# Antibody mutations at the interface with a CHRD domain-containing protein

The target was a CHRD domain-containing protein from Bacteroidota: MRGPKLTALLSSFSLLLILSSCDRDTQNDTNDTVRAKGVIINGAQSVPANTSAGTGTLDLVYSKATKTLTYTFNWSGLSGPAVAGNIHGLASRGTVALPPPLGTYASGVAQVLWSTSAPKGAAGSYSGTLLVDGVVIKEDDLLAGKYYVNIVTQARPTGEIRGQIEF

The starting antibody Fv, with its heavy and light chains each numbered sequentially: VH: QVKLVESGGGVVQPGRSLRLSCEASGFTFSDYNMHWVRQAPGKGLEWVAVITFQEGLKYYADSVKGRFTISRDNSKNTVFMQMDSLRAEDTAVYYCHRTEGGPLWYFDYWGQGTLVTVSS VL: DIQMTQSPSTLSASVGDRVTITCRASQFINDFLAWYQQKPGKAPKLLIYKAFLLQSGVPSRFSGSGSETHFTLTISSLQPDDVATYYCQEYRSGAGTFGQGTKVEIK

Predicted structure:
């Protein structure tokens, strides 16, 4: 049972203001969800950064009860078809995923979204899920922002735009 | 435009050392991982070593681990390989390579290579 | 470790023939596969990366296909300039492993 909710104000102070102050208890257990909307995808997040005109946004919902990240993102303005898309890890913003033994996942890829056999357009959208099984994908790593979306074009075969998965 | 020029090869006796160099141009060297790949005469290709562009992490093929050391000098656009305790099976043409930051390590440009011959 | 097996080891064909070279990975590698051409006495040259994508400057008669564990390099109409040894490379496991090569000759 969880106590009554503090209504967060939409203001310039972050959720630090979740603000602080009082607590008690009661009732339902529905606070198992972590969300982010409008997370930016762009060339500036690539490493090294690039000047692509491509942009996008990433919406995230993580359920602790089902251990499932649900993501939806869109993009536009790529230099050509999106020939591949992946979720990479582990890497913080400004760093790159590496393959073992220097990093965690083969090819630095935690999940393949689409491959070169099924390219997408220079604008598009994608939705999917990632199971946080505690073995291959760990909740602490996810919540620490150690994963990122990467969209690949022929002009930039290591990635044209990147979006860090951050809550 | 991308140019990779290997040097420092030669004929040496087993147990001796050589230092290979690779001068790079036509790209921002500090943004790239650098690798060595070798090809024994009449044989296929074998990856040997990498030094990453961020943090300078190093990794080696098992066949050379403990004997070879990769290093880089970003101010000179140069990657090196110190090869110690050389063996006959290290005889090969050695190529240096770049890979853009990240984990996708295929080799877009090849220089002429430098020949190392290890024989009595 | 991932092993890459090419077939055939040697291939003889006539000018104008369609030539197919295969590469099999011992484990799933998605599309992290490259093809290289090495002409006699020369350094290798990248032809294809990501299994399908043609490197700039490579003639359009070359194409790649496949995914997961089975991959194919096709030369739609063999030319004398295509006499070479061809290597595949998986790069899912870092720089990974090269195939042993396929030598292509003109009959």
């Amino acid at each position: 049972m969880r106590g009554p909710k503090l209504t967060a104000l939409l203001s310039s102070f972050s959720l630090l203001l979740i603000l602080s102050s009082c607590d008690r208890d009661t009732q339902n257990d529905t606070n198992d969800t972590v969300r982010a909307k409008g997370v930016i995808i762009n060339g500036a997040q690539s490493v090294p950064a690039n000047t692509s005109a491509g942009t996008g946004t990433l919406d995230l919902v993580y359920s602790k009860a089902t251990k499932t990240l649900t993501y939806t993102f869109n993009w536009s303005g790529l230099s050509g078809p999106a020939v591949a898309g992946n979720i990479h890890g582990l890497a913080s913003r400004g760093t790159v995923a590496l393959p073992p033994p220097l990093g965690t996942y083969a090819s630095g890829v935690a999940q393949v979204l689409w491959s070169t056999s099924a390219p997408k357009g220079a604008a598009g959208s994608y939705s999917g899920t990632l199971l946080v099984d505690g073995v291959v994908i760990k909740e602490d790593d996810l919540l620490a922002g150690k994963y990122y979306v990467n969209i690949v074009t022929q002009a930039r075969p290591t990635g044209e735009i990147r979006g860090q998965i951050e809550f | 435009q991308v140019k990779l020029v290997e040097s420092g090869g030669g004929v040496v006796q087993p147990g001796r050392s050589l230092r290979l160099s690779c001068e790079a141009s036509g790209f921002t060297f500090s943004d790239y991982n650098m690798h060595w790949v070798r090809q024994a005469p009449g044989k296929g290709l074998e990856w040997v070593a990498v030094i990453t562009f961020q943090e300078g992490l190093k990794y080696y093929a098992d066949s050379v681990k403990g004997r070879f050391t990769i290093s880089r000098d970003n101010s000179k656009n140069t990657v090196f390989m110190q090869m110690d305790s050389l063996r006959a099976e290290d005889t090969a043409v050695y190529y240096c390579h770049r890979t853009e930051g990240g984990p996708l390590w295929y080799f877009d440009y090849w220089g002429q290579g430098t020949l190392v011959t290890v024989s009595s | 470790d991932i092993q890459m097996t090419q077939s055939p080891s040697t291939l003889s064909a006539s000018v104008g023939d369609r030539v197919t070279i295969t590469c099999r990975a011992s484990q799933f590698i998605n599309d992290f596969l490259a093809w290289y051409q090495q002409k006699p006495g020369k350094a290798p040259k990248l032809l294809i990366y990501k299994a399908f994508l043609l490197q700039s400057g490579v003639p359009s008669r070359f194409s790649g296909s496949g995914s997961e564990t089975h991959f194919t390099l096709t030369i739609s109409s063999l030319q004398p300039d295509d006499v070479a040894t061809y290597y595949c490379q998986e790069y899912r496991s870092g720089a990974g492993t090269f195939g042993q090569g396929t030598k292509v000759e003109i009959k």

All structures and binding outcomes here were predicted computationally, and none was measured in an experiment.

## Around the target's P99–L102 loop

The first candidate carried heavy Y59W, in CDR-H2, and scored above the starting design. The tyrosine had rested against target P101 and L102, and the tryptophan kept both partners, while light L53 lost its contact with target T116. The broader indole ring may have covered this nonpolar patch more fully. This candidate became the parent sequence, the design on which further mutations were made.

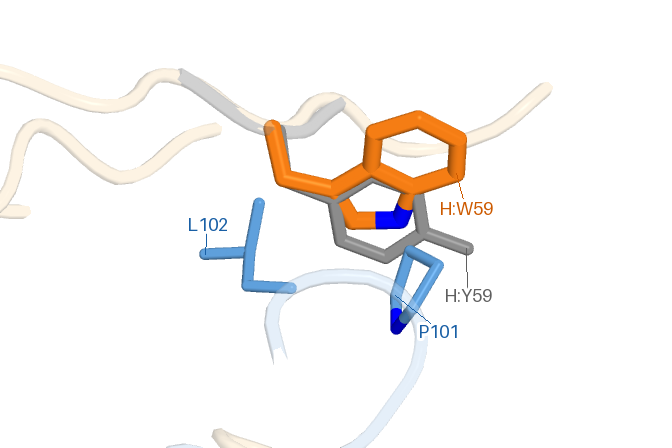
Heavy Y59W is shown beside target P101 and L102, with the old side chain gray, the new one orange and the target residues blue. Throughout, dashed lines are the polar contacts of just the one model drawn; the text goes by what most predictions agree on, which may be fewer bonds.

Light G94A, in CDR-L3, was predicted to weaken binding. The glycine had only grazed target P99, whereas the alanine formed a hydrogen bond between its backbone and that of target P100. Heavy Q54 gained contact with target T95, and heavy W105 with target L98 and L102, but light N30 lost target V112. These mostly added contacts did not explain the decline. The loop may have depended on the flexibility of glycine, which was retained.

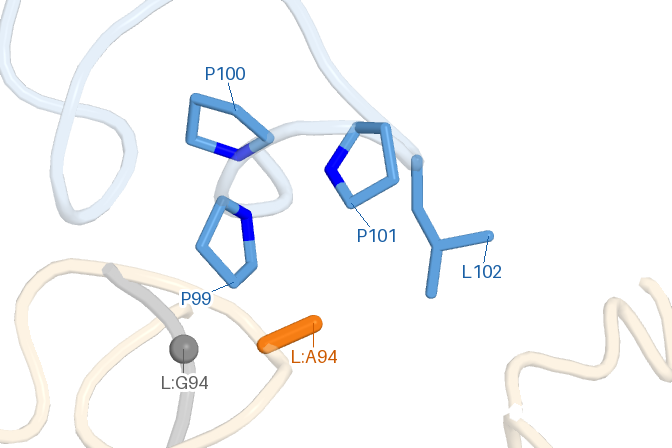
Light G94A is shown with target P99, P100, P101 and L102.

## The heavy chain near target V96

A candidate combining heavy F53H in CDR-H2 with heavy L104F and Y106R in CDR-H3 scored far below the parent sequence. Heavy F53 had lain against target V47 and V96, heavy Y106 had met target P157, and heavy L104 had brushed target S107, P157 and T158. The mutant could not be placed reliably on the target and was dropped. Putting polar or charged groups beside valine and proline was plausibly costly, but the three effects could not be separated.

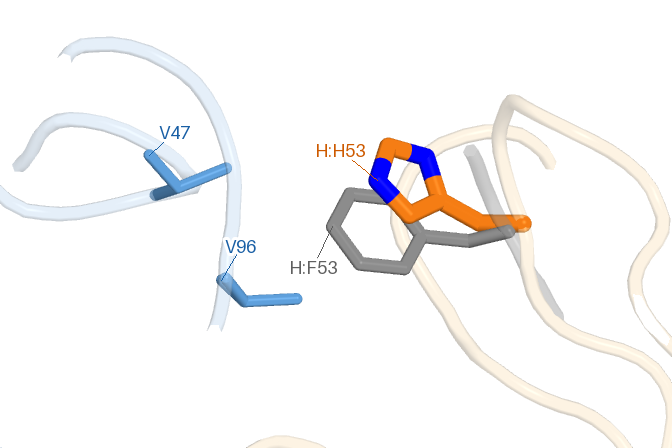
Heavy F53H, overlaid on the parent's pose, is shown with target V47 and V96.

Predicted affinity was much lower with heavy G102F, in CDR-H3. The glycine had made only glancing contact with target V96 and A97, and the mutant's binding position was uncertain. A residue with little contact does not necessarily have room to grow: a phenyl ring may have crowded the target or changed a turn that needed glycine. The parent sequence was kept.

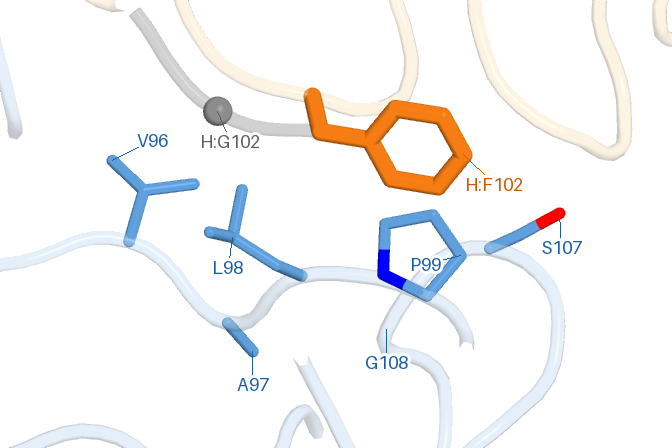
Heavy G102F is shown among target V96, A97, L98, P99, S107 and G108.

## CDR-L1 and the target's S107–T116 stretch

Light D31Q was predicted to be strongly deleterious. The aspartate had formed hydrogen bonds with both the backbone and the side chain of target T116, while the glutamine candidate gave no dependable model of the complex. Glutamine can also form hydrogen bonds, but it is longer and uncharged, which suggested that the site needed the reach or charge of aspartate. The mutation was discarded.

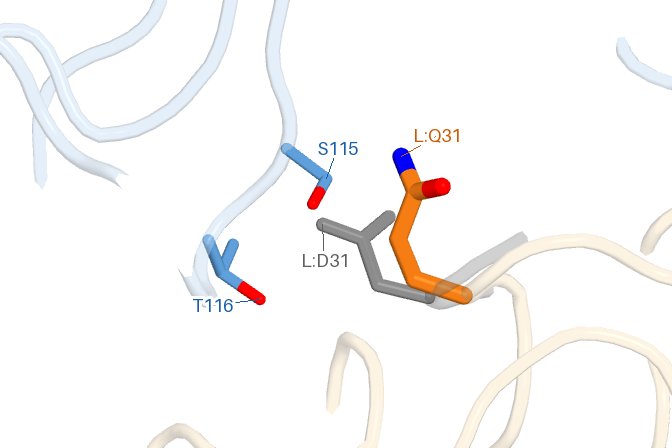
Light D31Q is shown next to target S115 and T116.

At the same position, light D31Y also scored far below the parent sequence. Its placement was too uncertain to show what, if anything, replaced the hydrogen bonds to target T116. A bulky, neutral ring was probably a poor substitute for a compact carboxylate that could accept bonds from backbone and hydroxyl together. Aspartate stayed.

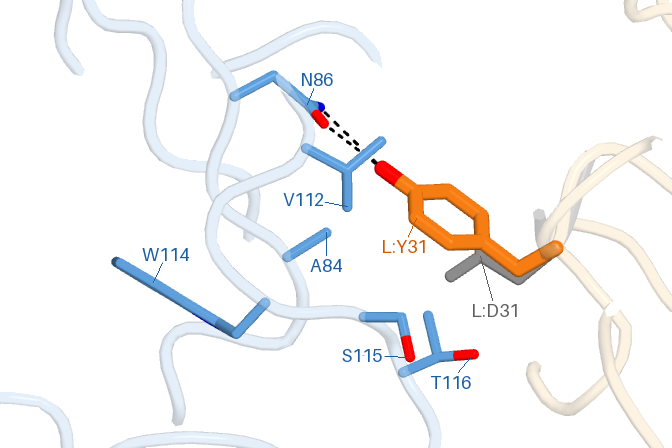
Light D31Y is shown with target A84, N86, V112, W114, S115 and T116.

Heavy Q54N and W59D, both in CDR-H2, were combined with light D31E, and together they were predicted to weaken binding greatly. No reliable complex emerged, and none of the three was kept. The mutations shortened heavy Q54, which had hydrogen-bonded to the backbone of target G94, replaced the ring on target P101 and L102 with a charge, and lengthened the acid that had held target T116. Any of these could have been responsible, so this candidate did not establish whether glutamate alone was tolerated.

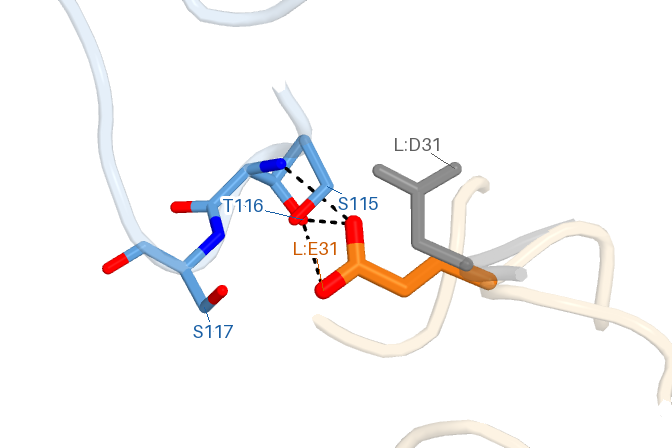
Light D31E is shown alongside target S115, T116 and S117.

Light F32Y lowered predicted affinity. The phenylalanine had touched target S107 and V109, but the tyrosine kept only S107. Elsewhere, light N30 lost target V112 and heavy Q54 gained target T95. The added hydroxyl may have fitted poorly here and nudged CDR-L1 away from the two valines, and the mutation was not adopted.

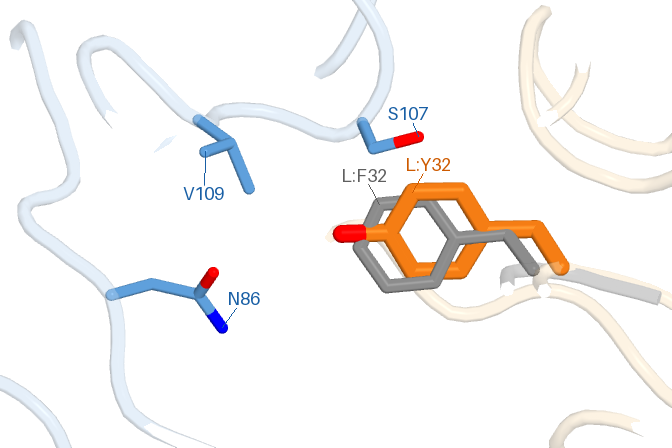
Light F32Y is shown with target N86, S107 and V109.

With light F32P, the candidate scored far below the parent sequence. The ring that had met target S107 and V109 was gone, and the new contacts could not be modelled with confidence. Proline has little reach and constrains the backbone, so it may also have disturbed the adjacent light D31. Both substitutions pointed to a preference for a plain aromatic ring, and phenylalanine remained.

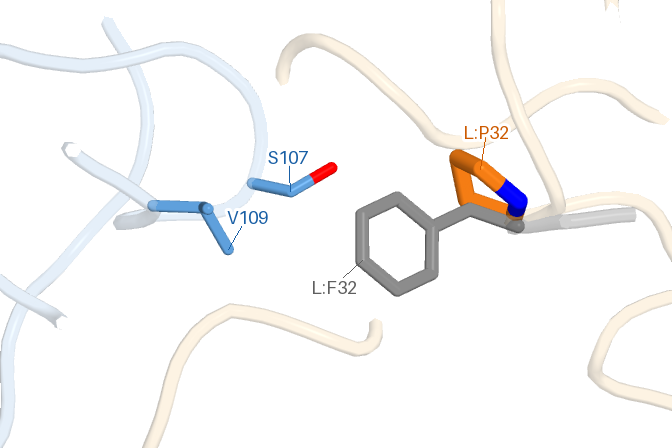
Light F32P is shown beside target S107 and V109.

Light N30H was predicted to strengthen binding. Asparagine and histidine both lay against target V112, and no contacts changed elsewhere. The imidazole ring may have offered the valine a broader surface, although the contacts alone did not account for the gain. Light H30 joined heavy W59 in the parent sequence.

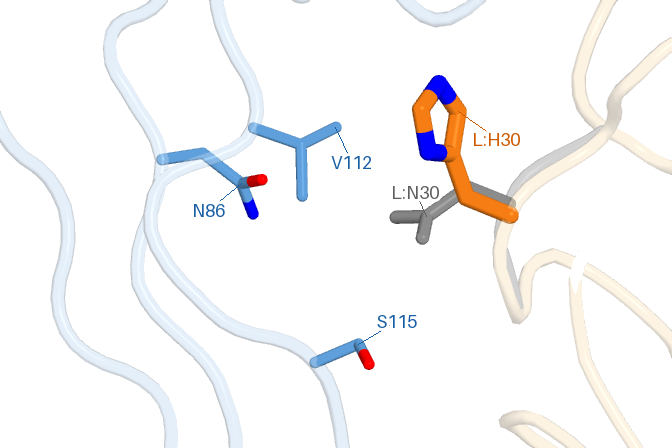
Light N30H is shown with target N86, V112 and S115.

## CDR-L3 and its neighboring loops

Predicted affinity was higher with light R92Y, in CDR-L3. Like the arginine, the tyrosine rested on target A106 and shared a backbone-to-backbone hydrogen bond with target S107. Farther away, light Y49 gained a hydrogen bond to the backbone of target Q154. A neutral, fairly rigid ring plausibly suited the small nonpolar alanine better than a flexible, charged side chain did. The mutation was carried forward.

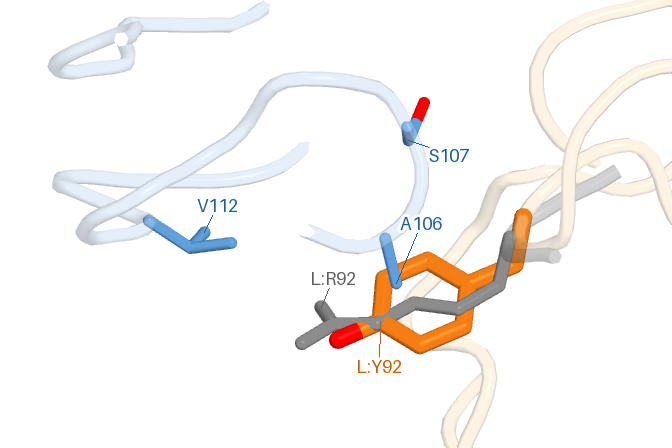
Light R92Y is shown near target A106, S107 and V112.

Light G94W, in the same loop, was predicted to be highly deleterious. Where glycine had scarcely reached target P99, tryptophan pressed against target P99 and L102. However, heavy T52 lost target L98, and heavy E100 exchanged its packing against target P48 for target T158. The large ring may have made its own contacts at the cost of shifting the heavy chain. Glycine was kept, having outscored both a small and a large replacement.

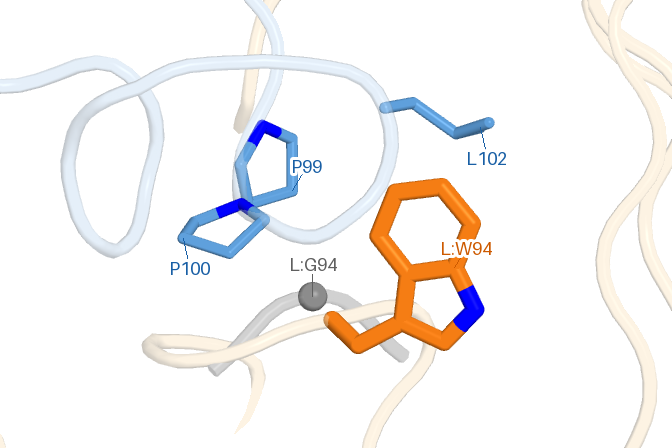
Light G94W is shown with target P99, P100 and L102.

Light H30N, which restored the original CDR-L1 residue, scored far below the parent sequence. Both side chains touched target V112, so the contacts left the size of the drop unexplained. The direction agreed with the earlier comparison, however: histidine was preferred whether light position 92 held arginine or tyrosine. It stayed in place.

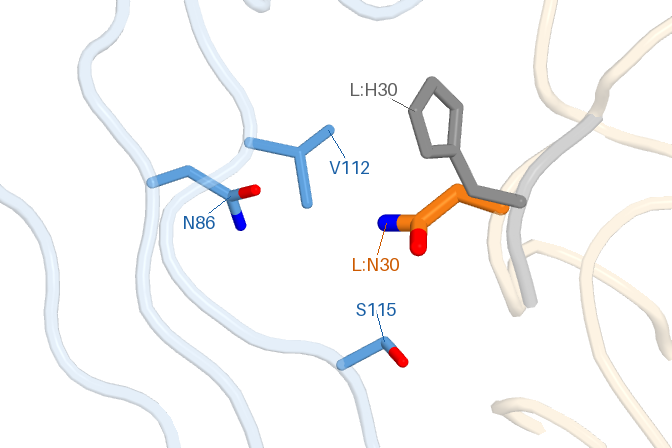
Light H30N is shown beside target N86, V112 and S115.

In CDR-H2, heavy Q54Y sharply lowered predicted affinity. The glutamine had lain against target T95 while hydrogen-bonding to the backbone of target G94. Tyrosine preserved the packing but not the bond, and heavy E100 lost contact with target P48. The stiff ring probably could not put a polar group where the flexible amide had reached, and the mutation was rejected.

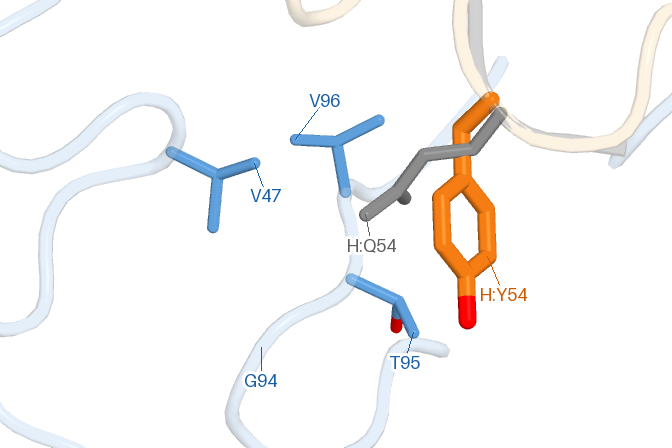
Heavy Q54Y is shown with target V47, G94, T95 and V96.

Light S93E, in CDR-L3, was predicted to weaken binding. The serine had skimmed target P99, and the glutamate made similarly faint contact with target A106 and S107. Light Y49 also lost its hydrogen bond to the backbone of target Q154. Bringing a charge to the interface without a complementary partner may have been unfavorable. The parent sequence kept its serine.

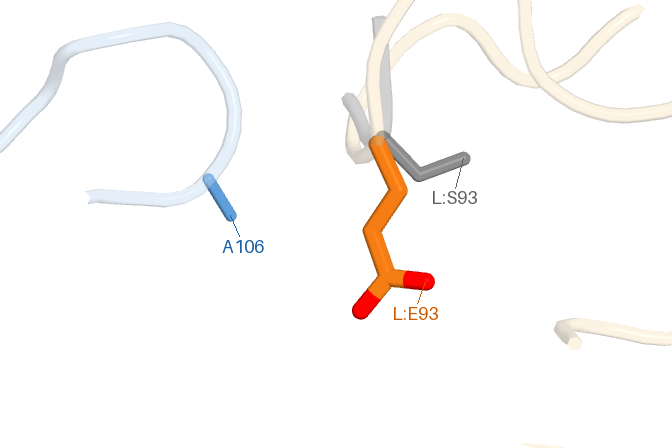
Light S93E is shown next to target A106.

## CDR-H3 and the CDR-L2 region

A candidate with heavy L104Q in CDR-H3, light Y49H in the framework and light K50S in CDR-L2 scored above the parent sequence. At heavy position 104, packing against target T158 gave way to marginal contacts with target H88, S107 and V109. Light H49 lacked the tyrosine's hydrogen bond to target Q154 and only grazed target P157, where the larger ring had rested. Light S50 kept the bond from its backbone to target T116 but lost the lysine's packing there.

Although each mutated position gave something up, heavy P103 gained contact with target L98 and P99. The changes may have let CDR-H3 settle more closely against that loop, but no single mutation could be credited. All three were kept.

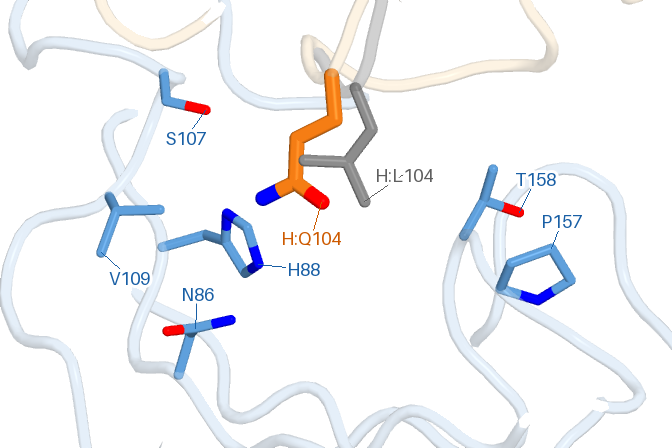
Heavy L104Q is shown among target N86, H88, S107, V109, P157 and T158.

## The interface as a whole

The best design combined heavy Y59W and L104Q with light N30H, Y49H, K50S and R92Y. It scored far above the starting design, and its interface was predicted with confidence.

Its sequence was: VH: QVKLVESGGGVVQPGRSLRLSCEASGFTFSDYNMHWVRQAPGKGLEWVAVITFQEGLKWYADSVKGRFTISRDNSKNTVFMQMDSLRAEDTAVYYCHRTEGGPQWYFDYWGQGTLVTVSS VL: DIQMTQSPSTLSASVGDRVTITCRASQFIHDFLAWYQQKPGKAPKLLIHSAFLLQSGVPSRFSGSGSETHFTLTISSLQPDDVATYYCQEYYSGAGTFGQGTKVEIK

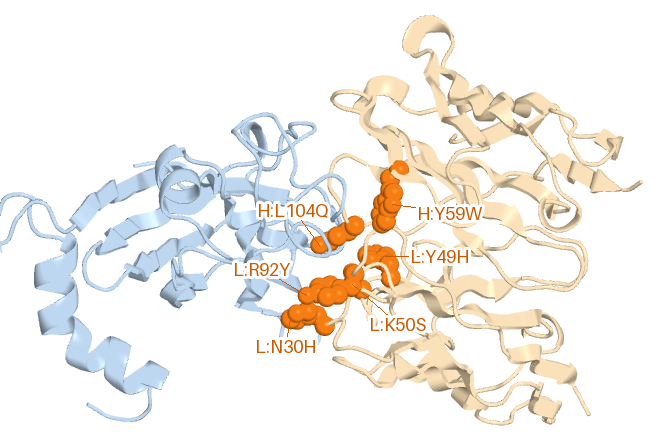
The whole final complex is shown with the target pale blue, the binder pale orange and the side chains that differ from the start as orange spheres.

The predictions favored rings against the target's small nonpolar side chains. Single mutations supported tryptophan at heavy 59 on target P101 and L102, histidine at light 30 on target V112, and tyrosine at light 92 on target A106. Phenylalanine was preferred at light 32, although it ultimately contacted only target S107. The modelled interface also rested on heavy F53 against target V47 and V96, heavy P103 and W105 around target P99, and light F52 and L53 around target T116, none of which was tested alone.

Among polar contacts, the predictions favored a short acid at light 31 for target T116 and a flexible amide at heavy 54 for the backbone of target G94. Backbone hydrogen bonds from light 50 and 92 to target T116 and S107 survived changes of side chain, while the bond to target Q154 was dispensable in the final combination.

The predictions argued against replacing the glycines at heavy 102 and light 94, putting proline at light 32, adding an acid at light 93, or trading the hydrogen bonds of light D31 and heavy Q54 for bulk. Extra contacts were not enough by themselves, and the single mutations that raised predicted affinity all kept their existing partners while presenting a new ring to them.